Designing a minibinder against pyridoxamine 5'-phosphate oxidase

This site on Streptomyces pyridoxamine 5'-phosphate oxidase poses a problem of mixed chemistry. Its strands display valines and aromatic rings among arginines and acidic residues, so a binder must cover nonpolar surface while accommodating nearby charges.

The target sequence: MFQNDAFRALDRQECLRLLAKVPVGRVVYTRQALPAVLPINFALDTDASVLLHTSPDSDLVRAIDGVVVAFEADEFDAATRSGWSVVVTGRATLVTDPVENERLSQIGPSSWMPLRDPVFVRIESEMVTGRELRGTRATR

The starting binder, 74 residues long, meets it with two helices: SELEEERDRLVRALADLFDTDFRLRIMLEANAGDEEKQEEIRTARRKTLFAFTATLKAIAEVLKAMKKEAEENN

Here is the predicted structure of the unmutated complex.
Amino acid sequence: MFQNDAFRALDRQECLRLLAKVPVGRVVYTRQALPAVLPINFALDTDASVLLHTSPDSDLVRAIDGVVVAFEADEFDAATRSGWSVVVTGRATLVTDPVENERLSQIGPSSWMPLRDPVFVRIESEMVTGRELRGTRATR
Amino acid sequence: SELEEERDRLVRALADLFDTDFRLRIMLEANAGDEEKQEEIRTARRKTLFAFTATLKAIAEVLKAMKKEAEENN
Repeated sequence: MFQNDAFRALDRQECLRLLAKVPVGRVVYTRQALPAVLPINFALDTDASVLLHTSPDSDLVRAIDGVVVAFEADEFDAATRSGWSVVVTGRATLVTDPVENERLSQIGPSSWMPLRDPVFVRIESEMVTGRELRGTRATR
Repeated sequence: SELEEERDRLVRALADLFDTDFRLRIMLEANAGDEEKQEEIRTARRKTLFAFTATLKAIAEVLKAMKKEAEENN
């Protein structure tokens, strides 16, 4: 009998390396006292903060600007029942500095959806946690 | 400090909630085609999502308290 809860805690450097491997994660936040989860394109900035590129008029921006949120990305291989998950917890802020917006436009994430006048949101990466799940071969 | 320890504890609890949801997603894939089991798993995922909200609110409260303490000590 095998358990599928065998996992290893990951350090910050490993977490950040894994985040760079995928282009999509999900933001977990509170909207009007209810939980919300939004899959979204992201990238890491040079300071390891999470960058989102989205519509300035979206409910997301209004709900998370100045608010502590969680951002999670993962990769799962169903055949081996293994993978990893990394969570970044921090304050989300709308990027308003024009110099920063120009810099981010050259290096930041692109949206998979057409956007009118997109903006960047930054999530601070002060608290980063990660787990690696190692699958086991079923013998029963 | 006590506030820093509470922050770290809550962040670990949040990570544990994500681990729970990750395992539930695996179970959804493993039980494709079993609609009764699928609904049980979805119910568990909804409960986990509400726990995310509570944990995030607690983290925000601790961070606010830490900022206030820092201002009073300066």

All structures and binding effects here come from computation rather than measurement. Each round makes one replacement in the parent sequence, the best binder design up to that point.

1. What does K64D do on helix 2, where the lysine has no steady contact with the target? The variant is more likely to bind, by the model. D64 forms a salt bridge with target R91, so reversing the charge probably turns an unhelpful neighbor into a partner. K64D enters the parent sequence.

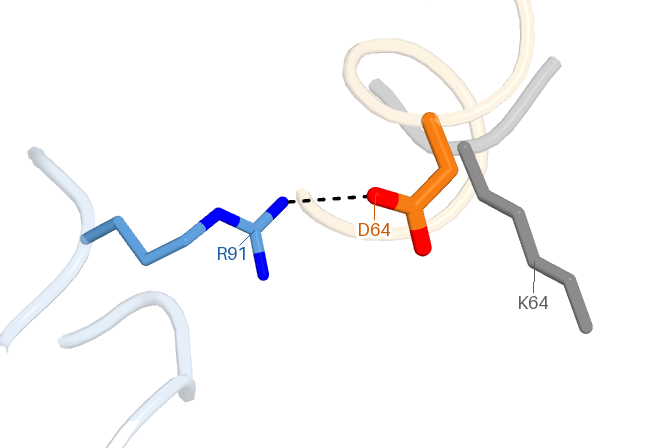
K64D is shown with target R91, with the old side chain gray, the new one orange and target residues blue. Only one of the repeated predictions is pictured each time, with dashes for its possible hydrogen bonds; only those that persist from model to model count as bonds in the text.

2. On helix 1, R25 pairs with target E72 and D74 but lies near the like charge of target R26; how does R25N fare? Predicted binding becomes far less likely. The model cannot place this variant reliably, so its contacts are unknown. A short, neutral asparagine presumably gives up salt bridges that outweigh the repulsion. R25 stays.

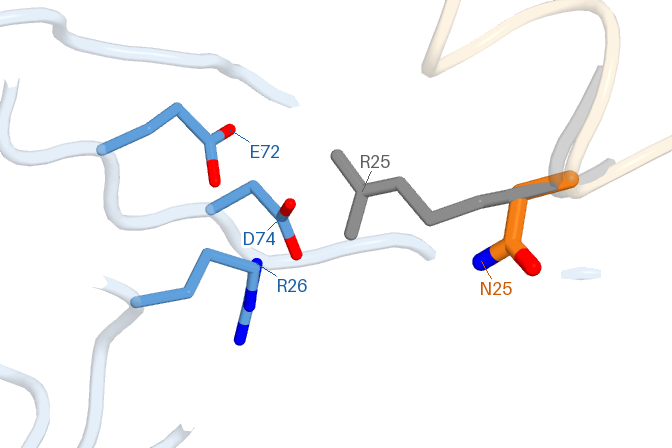
R25N is laid onto the parent's pose beside target R26, E72 and D74.

3. What follows from L63E, on helix 2, where leucine rests against target M127? The model rates the variant far less likely to bind. E63 gains a salt bridge to target R91, and binder F22 and I26 add contacts, but binder I59 loses target T89. Charge may be costly in this partly nonpolar spot, and the leucine is kept.

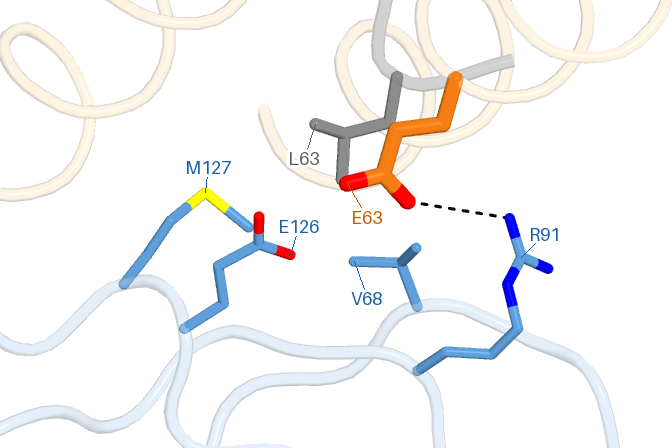
L63E is shown with target V68, R91, E126 and M127.

4. L56, on helix 2, nestles against target V28, V69 and A70; what happens with L56F? Binding is far less likely, according to the model. No dependable bound arrangement emerges, but a plausible explanation is that the rigid ring is too bulky to lie against these strands. The parent sequence retains L56.

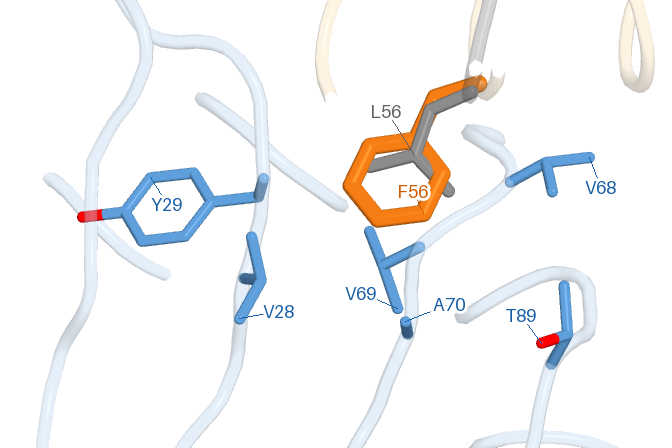
L56F is shown with target V28, Y29, V68, V69, A70 and T89.

5. How does the design respond to D16W, at a helix 1 aspartate that forms a salt bridge with target R131? It is less likely to bind, by the model. Tryptophan lies against target N4 instead, which seems a poor exchange for the charge pair. D16 remains.

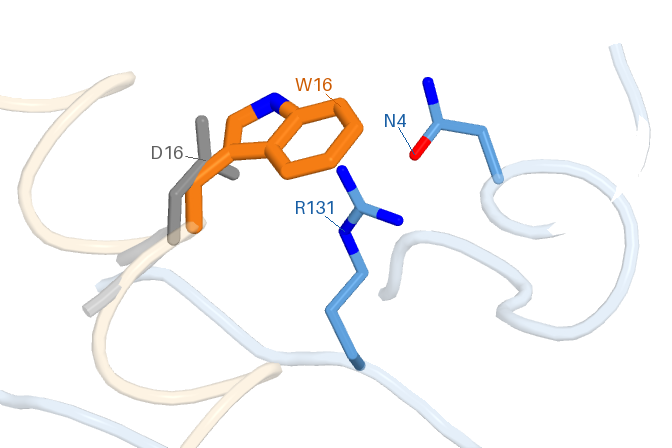
D16W is shown with target N4 and R131.

6. What about R12E, where the helix 1 arginine has no lasting target partner? The model finds this variant more likely to bind. E12 joins binder D16 and D19 in pairing with target R131, probably completing an acidic patch around that positive side chain. R12E is carried forward alongside K64D.

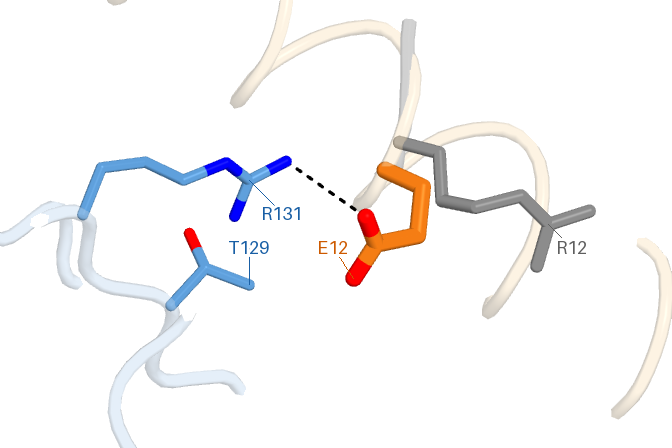
R12E is shown with target T129 and R131.

7. M27, on helix 1, makes no consistent target contact; what is the effect of M27F? The computed likelihood of binding is about the same. The ring reaches target M1, but a contact with the end of a chain may be too mobile to add much. The replacement is set aside.

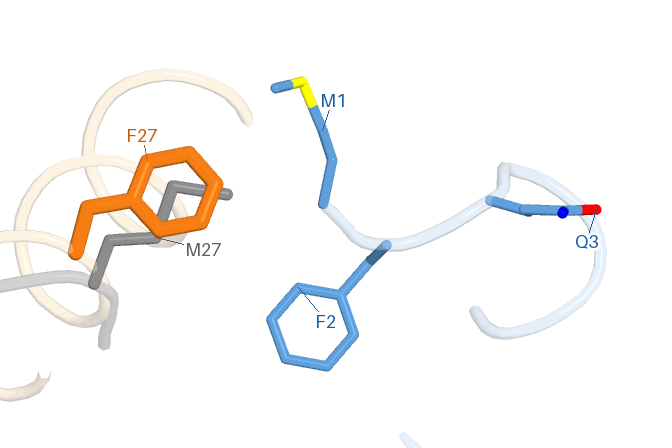
M27F is shown with target M1, F2 and Q3.

8. In the current parent sequence, L63 on helix 2 only grazes target V68, R91 and M127; how does L63R compare? By the model, it is far less likely to bind. Arginine forms salt bridges with target E124 and E126, yet binder L14, D19 and F22 lose their respective interactions with target T89, R131 and F7. As with glutamate, a charge here appears to find partners at the expense of the wider fit. L63 stays.

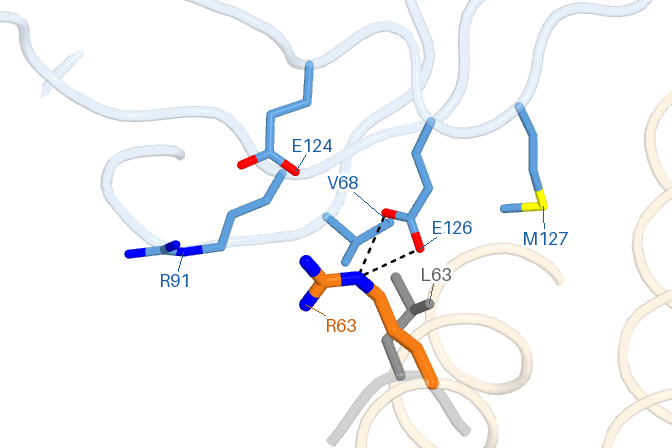
L63R is shown with target V68, R91, E124, E126 and M127.

9. What comes of F52I, where the helix 2 phenylalanine sits against target V28? The variant is far more likely to bind in the model. Isoleucine keeps that contact, and neighboring binder T53 now meets target Y29. The smaller side chain may let the helix settle better onto the strand. F52I joins the parent sequence.

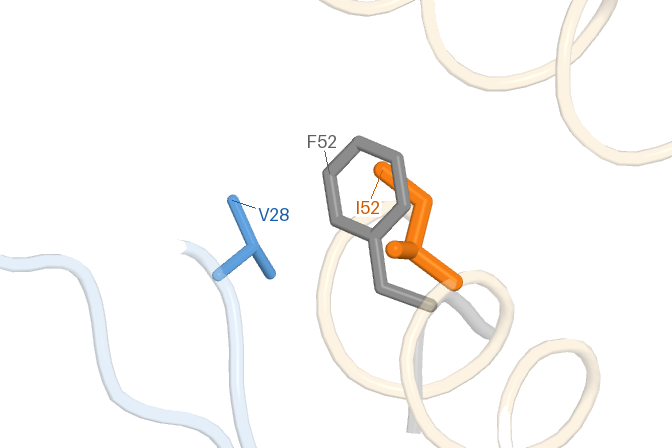
F52I is shown with target V28.

10. F50, on helix 2, covers target L34 and P35; what does F50S change? The modelled chance of binding holds roughly level. Serine only brushes target P35, and binder I52 loses its contact with target V28. The contacts do not explain why these losses cost so little. The parent sequence keeps F50.

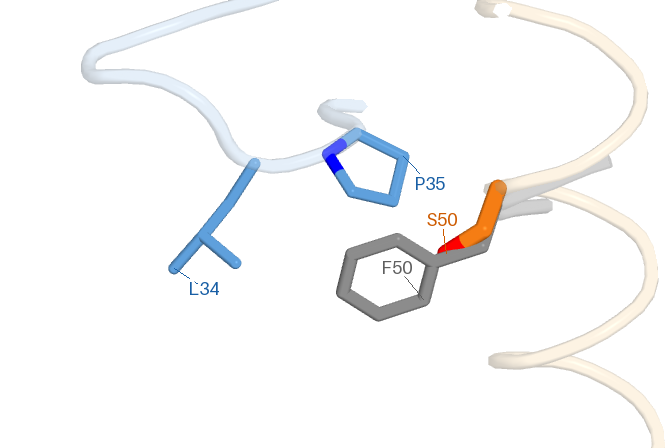
F50S is shown with target L34 and P35.

11. How does L49Y fare, at a helix 2 leucine lying against target P35 and V37? The model judges it about as likely to bind. Tyrosine preserves both contacts and adds a hydrogen bond to target R26, which may merely replace bonds to water. L49 is retained.

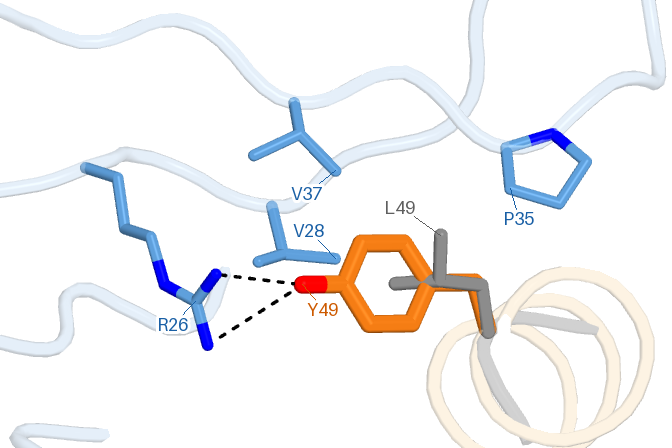
L49Y is shown with target R26, V28, P35 and V37.

12. What happens when I26V shortens a helix 1 side chain that touches target F76? The predicted likelihood of binding hardly moves. Valine still meets target F76 and also reaches target F2, suggesting that either branched nonpolar residue serves. I26 stays in place.

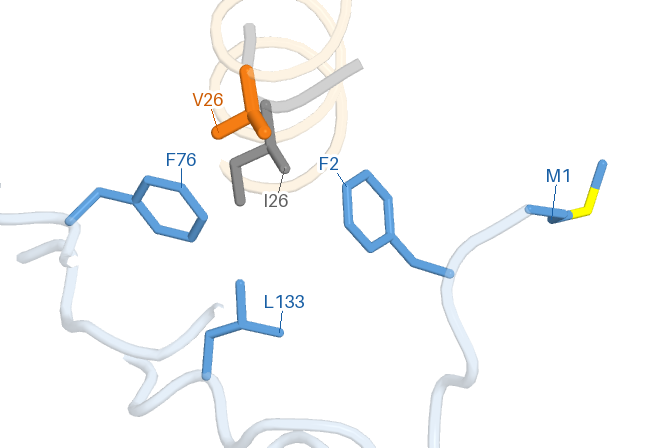
I26V is shown with target M1, F2, F76 and L133.

13. F22, on helix 1, lies among target F7, D74, F76, W84 and S85; what does F22M do? By the model, binding is about as likely as before. Methionine leans on target L133 instead, so its flexible chain may find comparable packing nearby. The replacement is not adopted.

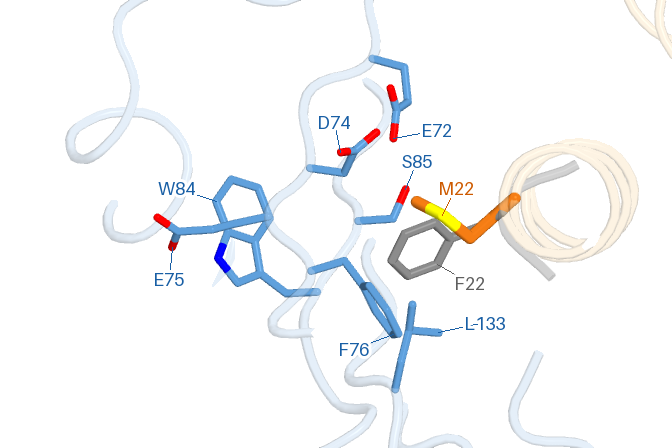
F22M is shown with target E72, D74, E75, F76, W84, S85 and L133.

14. What is the effect of E29D, where the helix 1 glutamate just skims target F76 and A78? The model sees essentially no change in the chance of binding. The shorter aspartate has no steady target contact, suggesting that the original light touch contributes little. E29 is kept.

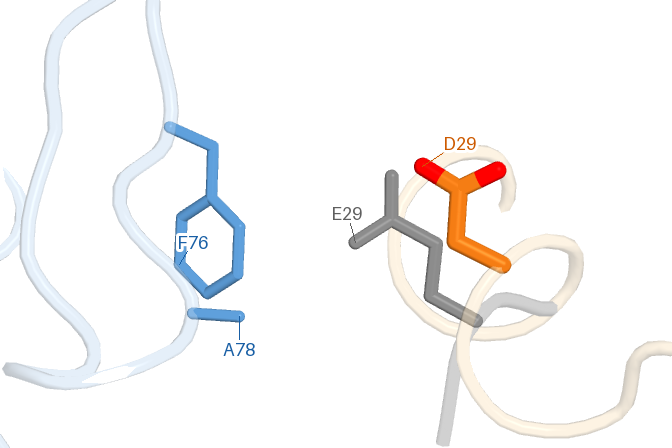
E29D is shown with target F76 and A78.

15. And E29F, which puts a ring in place of that same glutamate at the fringe of target F76 and A78? Computed binding is about equally likely. Phenylalanine finds no lasting partner either, so the position probably lies outside the working interface. The parent sequence is unchanged.

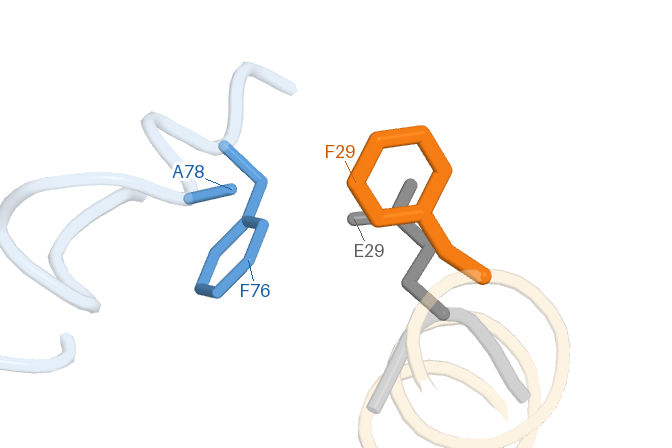
E29F is shown with target F76 and A78.

16. V11, on helix 1, rests on target M127; how does V11I compare? The two are similarly likely to bind, by the model. Isoleucine touches target T89 as well as M127, but the extra carbon perhaps buries too little surface to matter. V11 remains.

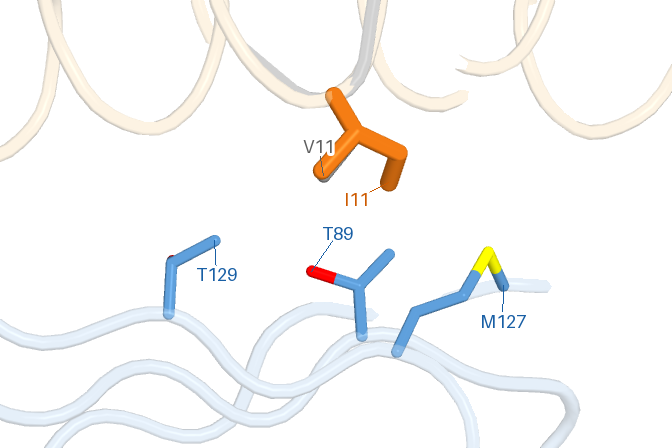
V11I is shown with target T89, M127 and T129.

17. What does D21L do at a helix 1 aspartate with no regular target contact? It leaves the predicted chance of binding about where it was. Leucine does not engage the target either, which probably explains the indifference. D21 is retained.

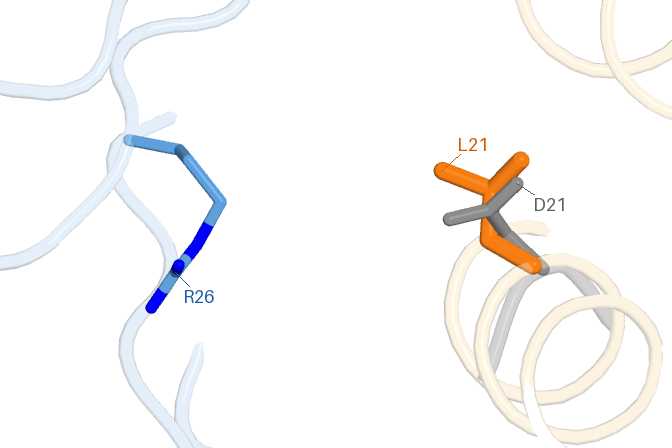
D21L is shown with target R26.

The best design overall combines R12E, F52I and K64D. The model is confident of its interface and rates it far more likely to bind than the starting binder.

Its sequence: SELEEERDRLVEALADLFDTDFRLRIMLEANAGDEEKQEEIRTARRKTLFAITATLKAIAEVLDAMKKEAEENN

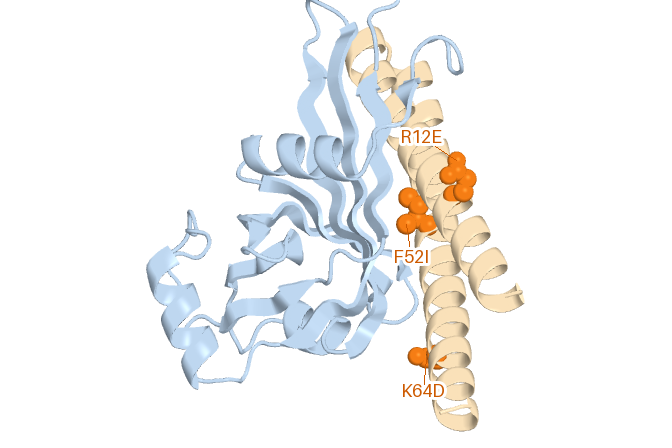
The final complex is shown with the target pale blue, the binder pale orange and the side chains from R12E, F52I and K64D as orange spheres.

For this target, the predictions favor a nonpolar core with side chains of the appropriate size. On helix 2, binder I52 meets target V28, and binder L56 meets target V69 and A70; both positions strongly prefer these aliphatic residues to phenylalanine. On helix 1, F18 lies across target V28, A70, E72 and V87, although no replacement tests its importance.

Around that core, the predictions favor complementary charges: acids at binder positions 12 and 16, beside D19, for target R131; an acid at position 64 for target R91; and arginine at position 25 for target D74. Binder positions 11, 22, 26, 49 and 50 touch the target but tolerate the replacements tried, while those tried at 21, 27 and 29 offer no predicted gain.

The changes to avoid, by the model, are phenylalanine at binder position 52 or 56, loss of the charge at 16 or 25, and a charge of either sign in place of L63. A new salt bridge appears useful only when the rest of the interface stays seated.